# Reading a minibinder interface against a fungal IgE-binding protein

The starting design was an 85-residue minibinder that rested two helices against an IgE-binding protein from Leotiomycetes.

Target sequence (possibly a single domain): MLPLFLLSAVLTASANAQIFTLKTYAPGSPLDNQVIQASGQAFYLGLAAPTTYCPEIVEPFCPDTDETIIAGVMGGMYVNVPGGQQIFVRVDGSIGYTQAHSASVPAGAYRGGFVNVTITSECGPTVNVFAWKTPGGTSEGVLACPDIPEYMVNTPATHQIRVRTPELDVTDCVELEGLLPVILTEPIQFGAWQYT

Starting design: MSSFQIIMKNRLRFFIKRFKNEKVREFGVEDFPEYYKDMKDYIDEQDEPDEDAEKLLEIIEDLHDAFKGVDEDKVEELEEELEAL

Folding the sequences together gives this model.
Amino acid sequence: MLPLFLLSAVLTASANAQIFTLKTYAPGSPLDNQVIQASGQAFYLGLAAPTTYCPEIVEPFCPDTDETIIAGVMGGMYVNVPGGQQIFVRVDGSIGYTQAHSASVPAGAYRGGFVNVTITSECGPTVNVFAWKTPGGTSEGVLACPDIPEYMVNTPATHQIRVRTPELDVTDCVELEGLLPVILTEPIQFGAWQYT
Amino acid sequence: MSSFQIIMKNRLRFFIKRFKNEKVREFGVEDFPEYYKDMKDYIDEQDEPDEDAEKLLEIIEDLHDAFKGVDEDKVEELEEELEAL
């Protein structure tokens, strides 16, 4: 009979080494399994590519990809610009990332709240997704909201990804079960020099 | 490991893998001091010591010197140290 501690010595893989793209997780919804792209310091459904900037002077660091790539538990954008780009949640529930060369976030922003949760489905595989909640758990949820900023109206964007903050004032959002990380398993070039 | 540390580690990997590219080496010589400052600021903001973060800080400093001296043997040694994190 094998000792139980030998079987339980299997350590969980560290999530701190993972990089990934994001999709919606909402089985049975028309908004399920849709690619999430960064644009205008926010996240949208419907875009074929993120908005990025790579100056020619840093050309060796200019990736050839149309992917929005993130690291950690929604910690930061996978970028090569010095200073990085950290992910945060605005009081209105929109998810943002810092501008290049700045650690500044808007007043009242949440610097955390994303958690990895496991979802078991009788009709499909077990998945790990990111959920969101306030400290203390008084407000929670991940949403796809049809409110597109005026400057985006001529783009293919259909929904903005938000989380349910207490101050969320958009009433026609569709609740998602979470954000699905699609893990990148090989060393790859950064997703961008910077996301704009 | 935090997202900051993941990104920093992979940034250093990018430079190491491309060490033989002169333009990438020149960017490294210019940028590693800024990475050192960013890593130091990260460490100073933590409430408790973080041994992996301190090791990354040391690796950044040593990579800067190795890139300045075009010391491929030292870069290979630092790659092993980085991969151990």
């Amino acid at each position: 009979m094998l000792p139980l501690f030998l079987l339980s010595a299997v350590l969980t893989a560290s999530a701190n080494a993972q990089i990934f793209t994001l999709k919606t997780y909402a089985p049975g919804s028309p908004l399920d399994n849709q690619v999430i792209q960064a644009s205008g310091q926010a996240f949208y459904l419907g875009l074929a590519a993120p908005t990025t900037y790579c100056p020619e002077i840093v050309e060796p660091f200019c990736p050839d990809t149309d992917e929005t790539i993130i690291a950690g538990v929604m910690g930061g954008m996978y970028v090569n610009v010095p200073g990085g780009q950290q992910i945060f949640v605005r009081v209105d529930g929109s998810i943002g990332y810092t501008q290049a060369h700045s650690a500044s976030v808007p007043a009242g922003a949440y610097r955390g709240g994303f958690v990895n949760v496991t979802i078991t489905s009788e009709c499909g595989p077990t998945v790990n997704v990111f959920a969101w909640k306030t400290p203390g758990g008084t407000s929670e949820g991940v949403l796809a909201c049809p409110d597109i900023p005026e400057y985006m109206v001529n783009t293919p964007a259909t929904h903005q990804i938000r989380v349910r903050t207490p101050e969320l004032d958009v009433t026609d959002c569709v609740e998602l079960e979470g954000l699905l990380p699609v893990i990148l398993t090989e060393p790859i070039q950064f997703g961008a020099w910077q996301y704009t | 490991m935090s997202s900051f540390q993941i990104i920093m580690k992979n940034r250093l990997r990018f430079f190491i893998k491309r060490f033989k590219n002169e333009k990438v080496r020149e960017f490294g010589v210019e940028d590693f001091p800024e990475y050192y400052k960013d890593m130091k600021d990260y460490i100073d903001e933590q409430d408790e010591p973080d041994e992996d973060a301190e090791k990354l800080l040391e690796i950044i400093e040593d990579l800067h010197d190795a890139f300045k001296g075009v010391d491929e043997d030292k870069v290979e040694e630092l790659e092993e140290e980085l991969e151990a994190l």

Binder helix 1 ran from the target's Ala17 and Ala71, past its Tyr78–Val81 loop segment, to its Phe61. Helix 2 reached from the target's Ile57–Phe61 stretch to its Pro82 and Gly83. All structures and outcomes here were computed, and none was checked by experiment.

## Around the target's Pro60, Phe61 and Tyr78

Trial 1 made p.Lys23Arg in helix 2, where the lysine lay against the target's Pro60. Predicted binding appeared unchanged, and the starting design stayed the best design so far. The arginine kept that contact and hydrogen-bonded to the backbone of target Ile57. An exposed hydrogen bond may gain little because it replaces bonds to water.

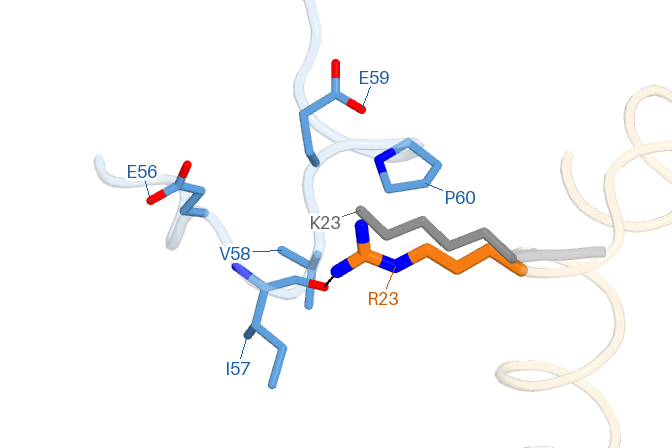
The p.Lys23Arg edit beside target Ile57 and Pro60, with the old side chain gray, the new one orange and target residues blue. Dashes in these pictures mark polar contacts in a single prediction; a bond that most other predictions lack is treated as absent in the text.

Trial 2 combined p.Ile7Leu/p.Phe15Ile/p.Lys23Pro. The old residues touched the target's Ala71 and Gly76, its Phe61 and its Pro60, respectively. The variant was predicted to bind less strongly than the best design so far, and could not be placed reliably on the target. Proline may have disturbed helix 2, but any of the edits could have contributed.

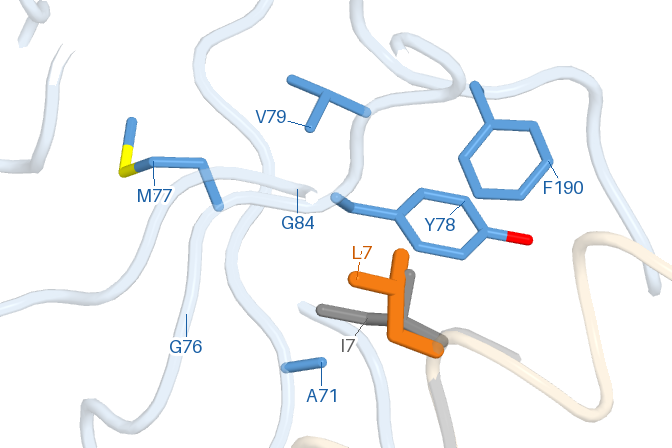
The p.Ile7Leu edit near target Ala71, Gly76 and Tyr78, with the variant laid onto the earlier pose.

Trial 3 made p.Met1Gln/p.Asn10Glu/p.Arg11Met. Binder Met1 grazed target Asn16, and binder Asn10 leaned on target Tyr78. Binder Arg11 hydrogen-bonded to the target's Asn80 and the backbone of its Val79 and Val81, while packing against its Asn80 and Phe190. Predicted affinity went down, with no dependable pose. Methionine cannot make arginine's side-chain hydrogen bonds, though that loss was not tested separately here.

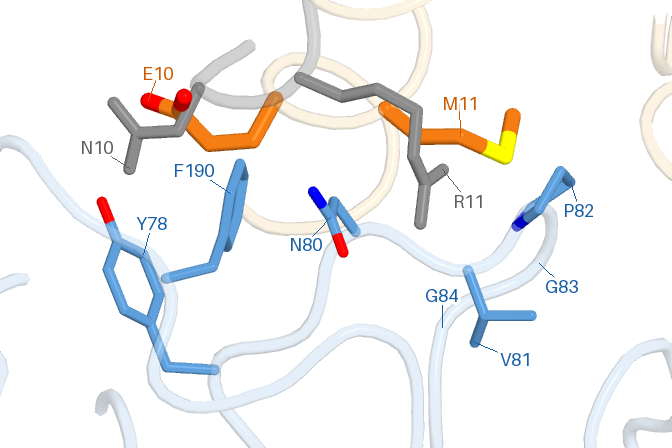
The p.Arg11Met and p.Asn10Glu edits near target Tyr78, Asn80, Val81 and Phe190.

Trial 4 made p.Phe14Arg, replacing a helix 1 ring that rested on target Phe61. It left the modelled hold on the target looser, and the pose became uncertain. A charged side chain was probably a poor substitute in this aromatic contact.

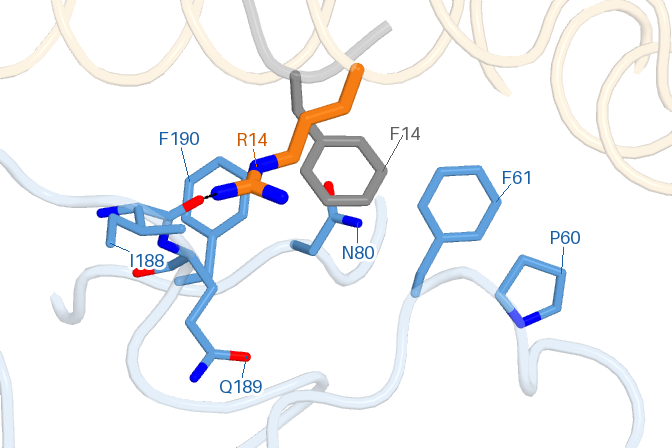
The p.Phe14Arg edit near target Phe61, Ile188 and Phe190.

## Beside the target's Pro82

Trial 5 made p.Glu34Met in helix 2, where the glutamate packed against target Pro82. In predicted binding, the variant was probably indistinguishable from the best design so far. Methionine made the same contact, suggesting that the negative charge mattered little.

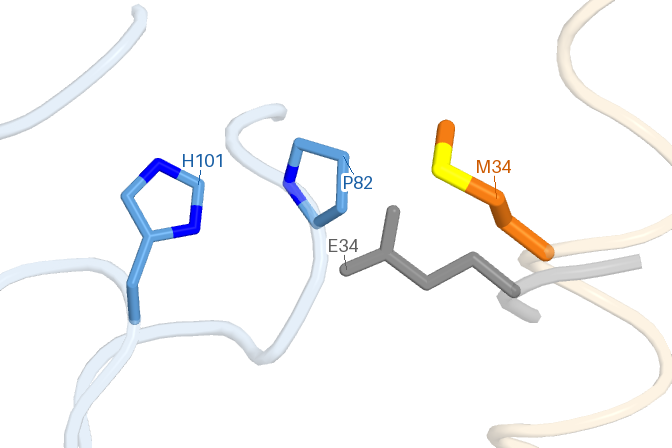
The p.Glu34Met edit beside target Pro82 and His101.

Trial 6 put a ring at that same contact with p.Glu34Phe. Predicted binding again seemed unchanged, although this time the binder's placement was unclear. Extra hydrophobic bulk apparently earned nothing here.

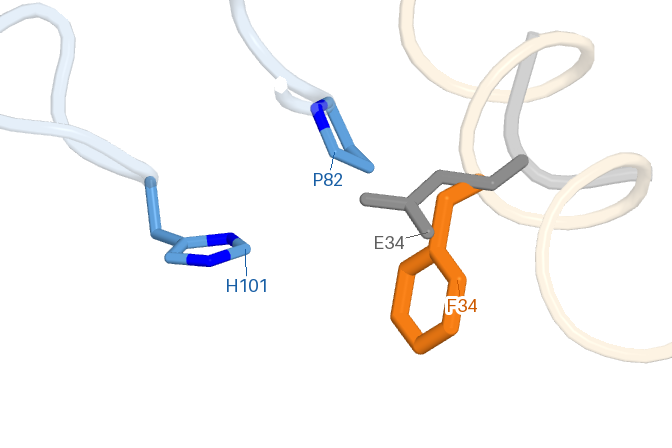
The p.Glu34Phe edit beside target Pro82 and His101.

## Along helix 1 and across to helix 2

Trial 7 combined p.Ile6Gln/p.Asn10Met/p.Arg11Tyr. These binder positions had touched the target's Ala17, its Tyr78, and its Val79–Val81 segment and Phe190, respectively. The variant was expected to bind less strongly than the best design so far. No trustworthy pose emerged, so contacts could not show which edit was responsible.

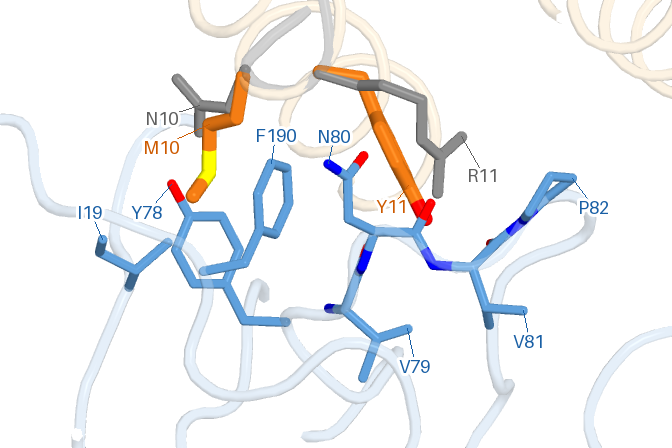
The p.Arg11Tyr and p.Asn10Met edits near target Tyr78, Asn80 and Phe190, with the variant laid onto the earlier pose.

Trial 8 made p.Arg11Gly alone, removing the side chain that hydrogen-bonded to the target's Val79–Val81 segment. Predicted affinity stayed about level, although the pose was uncertain. The original contacts did not explain this tolerance, which cautioned against blaming trials 3 and 7 simply on the missing arginine.

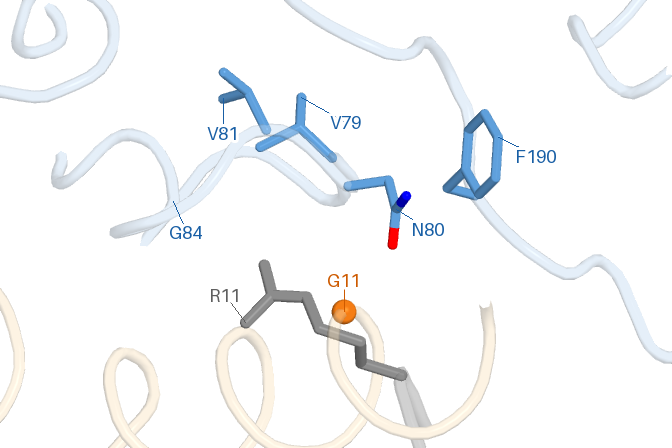
The p.Arg11Gly edit near target Val79, Asn80, Val81 and Phe190.

Trial 9 made p.Ile6Phe/p.Lys17Tyr/p.Phe27Tyr. Binder Ile6 touched target Ala17, binder Lys17 brushed target Pro187, and binder Phe27 sat on the target's Ile57, Val58, Pro60 and Phe61. The edits loosened the computed hold and left no reliable placement. Crowding at position 6 or a hydroxyl in the nonpolar patch around position 27 were possible causes.

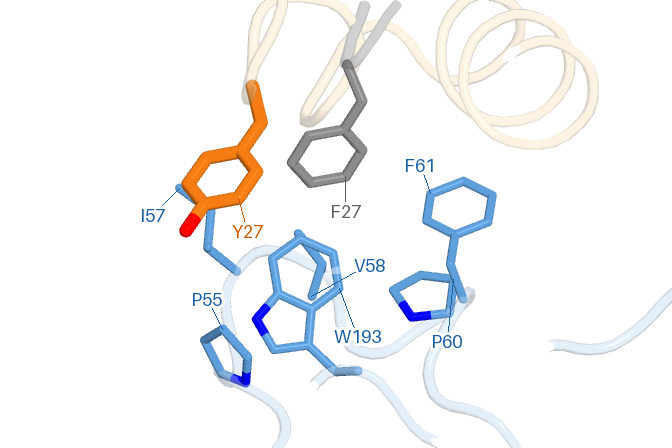
The p.Phe27Tyr edit among target Ile57, Val58, Phe61 and Trp193.

Trial 10 made p.Met1His/p.Ile6Tyr/p.Tyr35Ser. The old residues grazed target Asn16, touched target Ala17 and packed against target Pro82, respectively. Modelled binding was probably weaker than for the best design so far, and the pose was unresolved. Serine may have been too small to cover the proline. Every variant that replaced binder Ile6 had also fared worse, though always with other edits present.

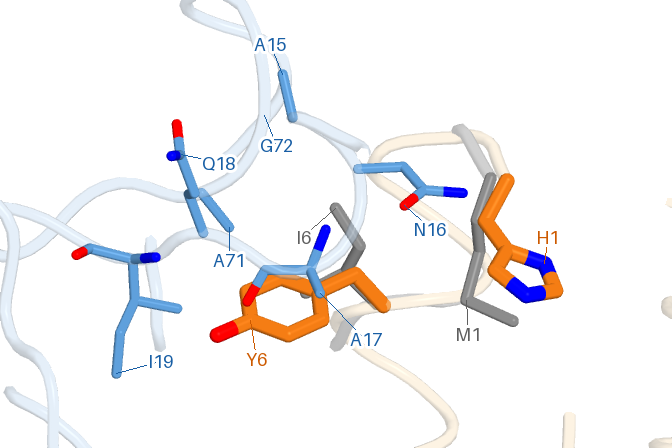
The p.Ile6Tyr and p.Met1His edits near target Asn16, Ala17 and Ile19, with the variant laid onto the earlier pose.

Trial 11 combined p.Ser3Thr/p.Phe15Lys/p.Asp38Leu. Binder Ser3 touched target Gly75, binder Phe15 touched target Phe61, and binder Asp38 hydrogen-bonded to the backbone of target Gly83. Predicted binding appeared reduced, without a clear pose. Losing the hydrogen bond or placing a charge beside the target's ring might have contributed.

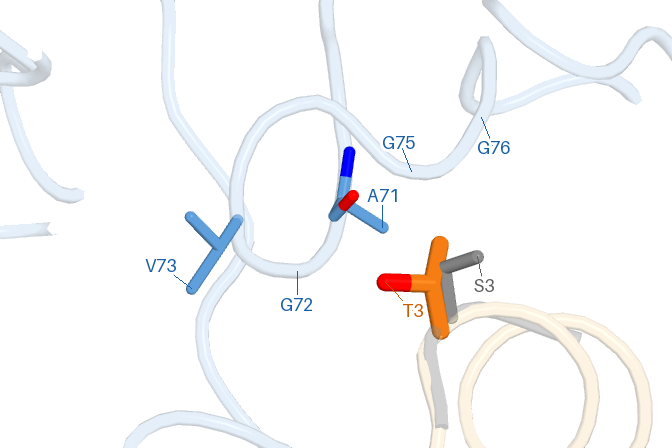
The p.Ser3Thr edit near target Ala71, Gly75 and Gly76, with the variant laid onto the earlier pose.

## Facing the target's Ala71 and Phe61

Trial 12 made p.Ile7Leu alone, at the contact with the target's Ala71 and Gly76. The variant was predicted to bind less strongly than the best design so far, and its placement was uncertain. Leucine and isoleucine are similarly hydrophobic but branch differently, so shape probably mattered. This edit could also have accounted for trial 2.

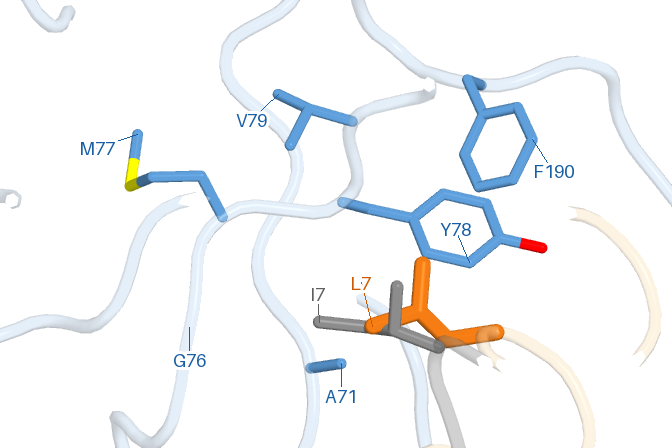
The p.Ile7Leu edit near target Ala71, Gly76, Tyr78 and Phe190.

Trial 13 made p.Phe15Ala, trimming away a ring that touched target Phe61. Predicted affinity held roughly steady, though no firm pose was found. This ring seemed more dispensable than its binder neighbour Phe14, although the two had received different substitutions.

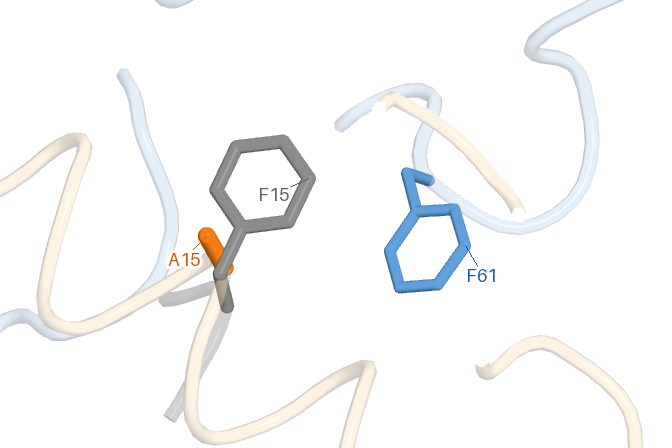
The p.Phe15Ala edit opposite target Phe61.

Trial 14 combined p.Ile7Arg/p.Phe15Ala/p.Lys17Glu. The old residues touched the target's Ala71 and Gly76, rested on its Phe61 and skimmed its Pro187, respectively. The modelled hold was looser, and the binder found no settled position. Since the alanine had been tolerated alone, suspicion fell on the charge changes, especially arginine in a nonpolar contact.

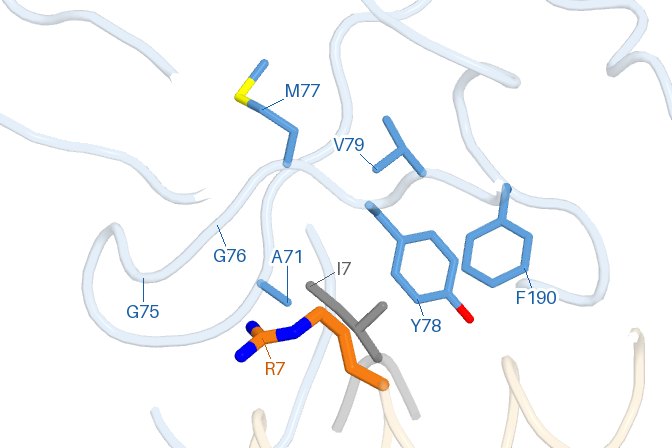
The p.Ile7Arg edit near target Ala71, Gly76, Tyr78 and Phe190.

## Between the target's Pro82 and Trp193

Trial 15 made p.Asp31Ile in helix 2, where the aspartate had no consistent contact with the target. The variant was flagged as probably much tighter in predicted binding, and it became the best design so far. The isoleucine packed against the target's Pro82 and Trp193. It likely supplied a nonpolar surface where a carboxylate would have been costly to bury.

Other contacts shifted too. Binder Val24 reached target Phe61, binder Phe27 reached target Trp193, and binder Tyr35 hydrogen-bonded to the backbone of target Asn80. Binder Arg11 lost its hydrogen bond to that asparagine, while binder Phe15 and Lys23 left the target's Phe61 and Pro60.

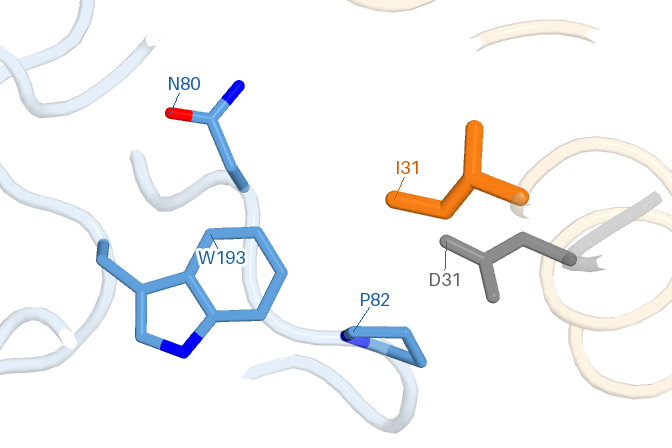
The p.Asp31Ile edit near target Asn80, Pro82 and Trp193.

## Around the target's Phe190 and Phe61

Trial 16 added p.Ile7Arg/p.Arg11Ala/p.Asp38Met to the design carrying Ile31. Binder Ile7 now touched the target's Ala71 and Tyr78. Binder Arg11 bonded to the target's Val79 and Val81 backbone and packed against its Phe190, while binder Asp38 touched its Pro82 and bonded to its Gly83 backbone. Predicted binding appeared greatly reduced, and no credible pose remained. Charge at position 7 was again a suspect, alongside the loss of side chains able to bond to the target's backbone.

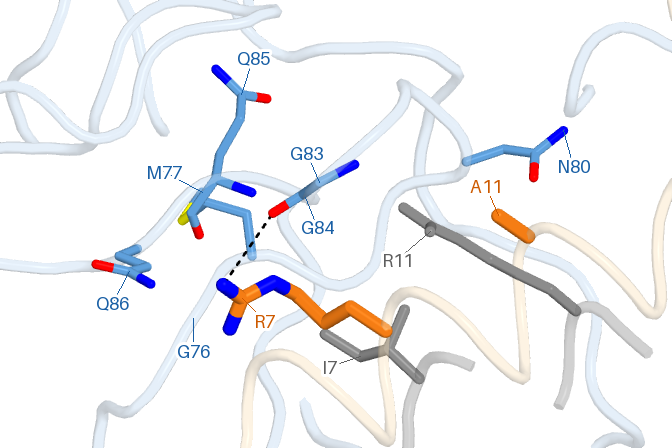
The p.Ile7Arg and p.Arg11Ala edits near target Gly76, Met77, Asn80 and Gly84.

Trial 17 made p.Met1Leu/p.Ile7Met/p.Arg18Leu, also on the Ile31 design. Binder Met1 grazed target Asn16, binder Ile7 touched the target's Ala71 and Tyr78, and binder Arg18 had no lasting target contact. The variant was predicted to bind far more strongly and became the best design so far, carrying all three edits forward.

Binder Leu1 only brushed target Ala17, but binder Met7 packed against the target's Tyr78 and Phe190, and binder Leu18 against its Phe61. The binder's Ser3, Phe14 and Phe15 gained contacts with the target's Ala17, Val58 and Trp193, respectively, while binder Asn10 stopped packing on target Tyr78. Unbranched methionine may have fitted where leucine had not, and Leu18 probably extended the nonpolar patch, but neither was tested alone.

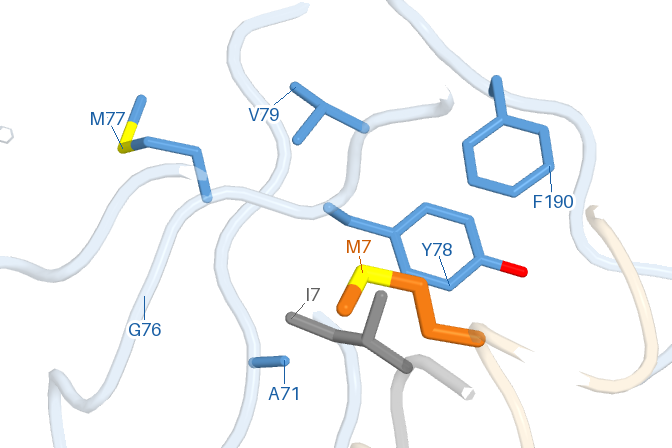
The p.Ile7Met edit near target Ala71, Tyr78 and Phe190.

Trial 18 made p.Arg13Lys/p.Leu18Asn/p.Lys23Arg on that new design. Binder Arg13 formed a salt bridge with target Glu186, binder Leu18 covered target Phe61, and binder Lys23 just reached target Ile57. Predicted affinity fell sharply, and the edits were dropped. Neither Lys13 nor Asn18 kept a stable target contact, while Arg23 lay against target Pro60. Binder Asp38 gained packing on target Pro82, but the contacts that the binder's Ser3, Phe14 and Phe15 had gained in trial 17 disappeared. Since p.Lys23Arg had been neutral in the starting design, the lost salt bridge and leucine packing were the likelier causes.

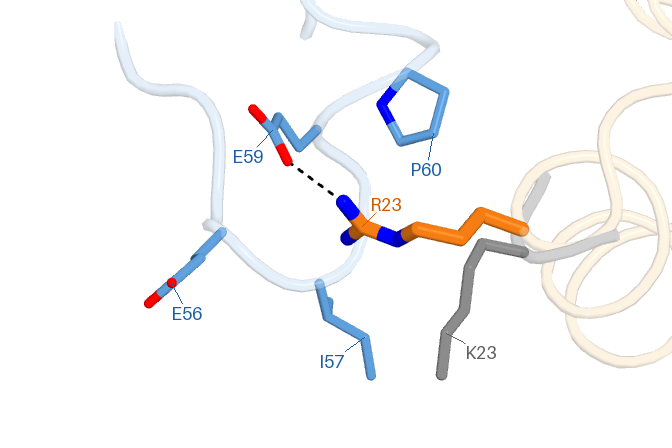
The p.Lys23Arg edit near target Ile57 and Pro60, with the old binder laid onto the new pose.

## The interface as a whole

The best design overall came from trial 17 and carried p.Met1Leu/p.Ile7Met/p.Arg18Leu/p.Asp31Ile. It had a confidently modelled interface and was predicted to bind far better than the start.

Final design: LSSFQIMMKNRLRFFIKLFKNEKVREFGVEIFPEYYKDMKDYIDEQDEPDEDAEKLLEIIEDLHDAFKGVDEDKVEELEEELEAL

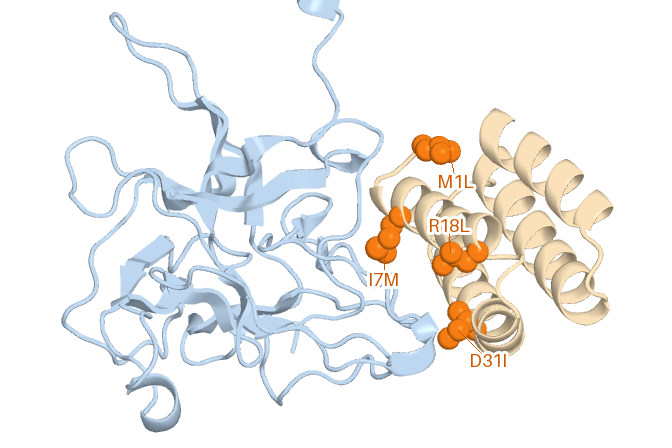
The whole final complex, with the target pale blue, the binder pale orange and side chains that differ from the start shown as orange spheres.

The predictions favored nonpolar coverage of the target's exposed rings. The clearest case was isoleucine at binder position 31, beside target Pro82. The binder's Phe14, Leu18 and Val24 covered target Phe61, its Phe27 reached the target's Ile57, Val58 and Trp193, and its Met7 met the target's Tyr78 and Phe190. Binder Ile6 lay against target Ile19.

Polar contacts accompanied this packing: binder Arg13 paired with target Glu186, and the binder's Arg11, Tyr35 and Asp38 bonded to the backbone of the target's Val79–Gly83 loop. Their individual worth was less certain, and Arg11 had seemed dispensable in the starting design.

The predictions disfavored leucine at binder position 7 and arginine at 14. On the weaker evidence of combined edits, they also argued against arginine at 7, glutamine or aromatic rings at 6, and a polar residue at 18. Arginine at 23 and hydrophobic side chains at 34 offered no predicted gain. The favored places for added hydrophobic side chains were binder positions 31 and probably 18, where charged residues had sat near nonpolar target surface without engaging it.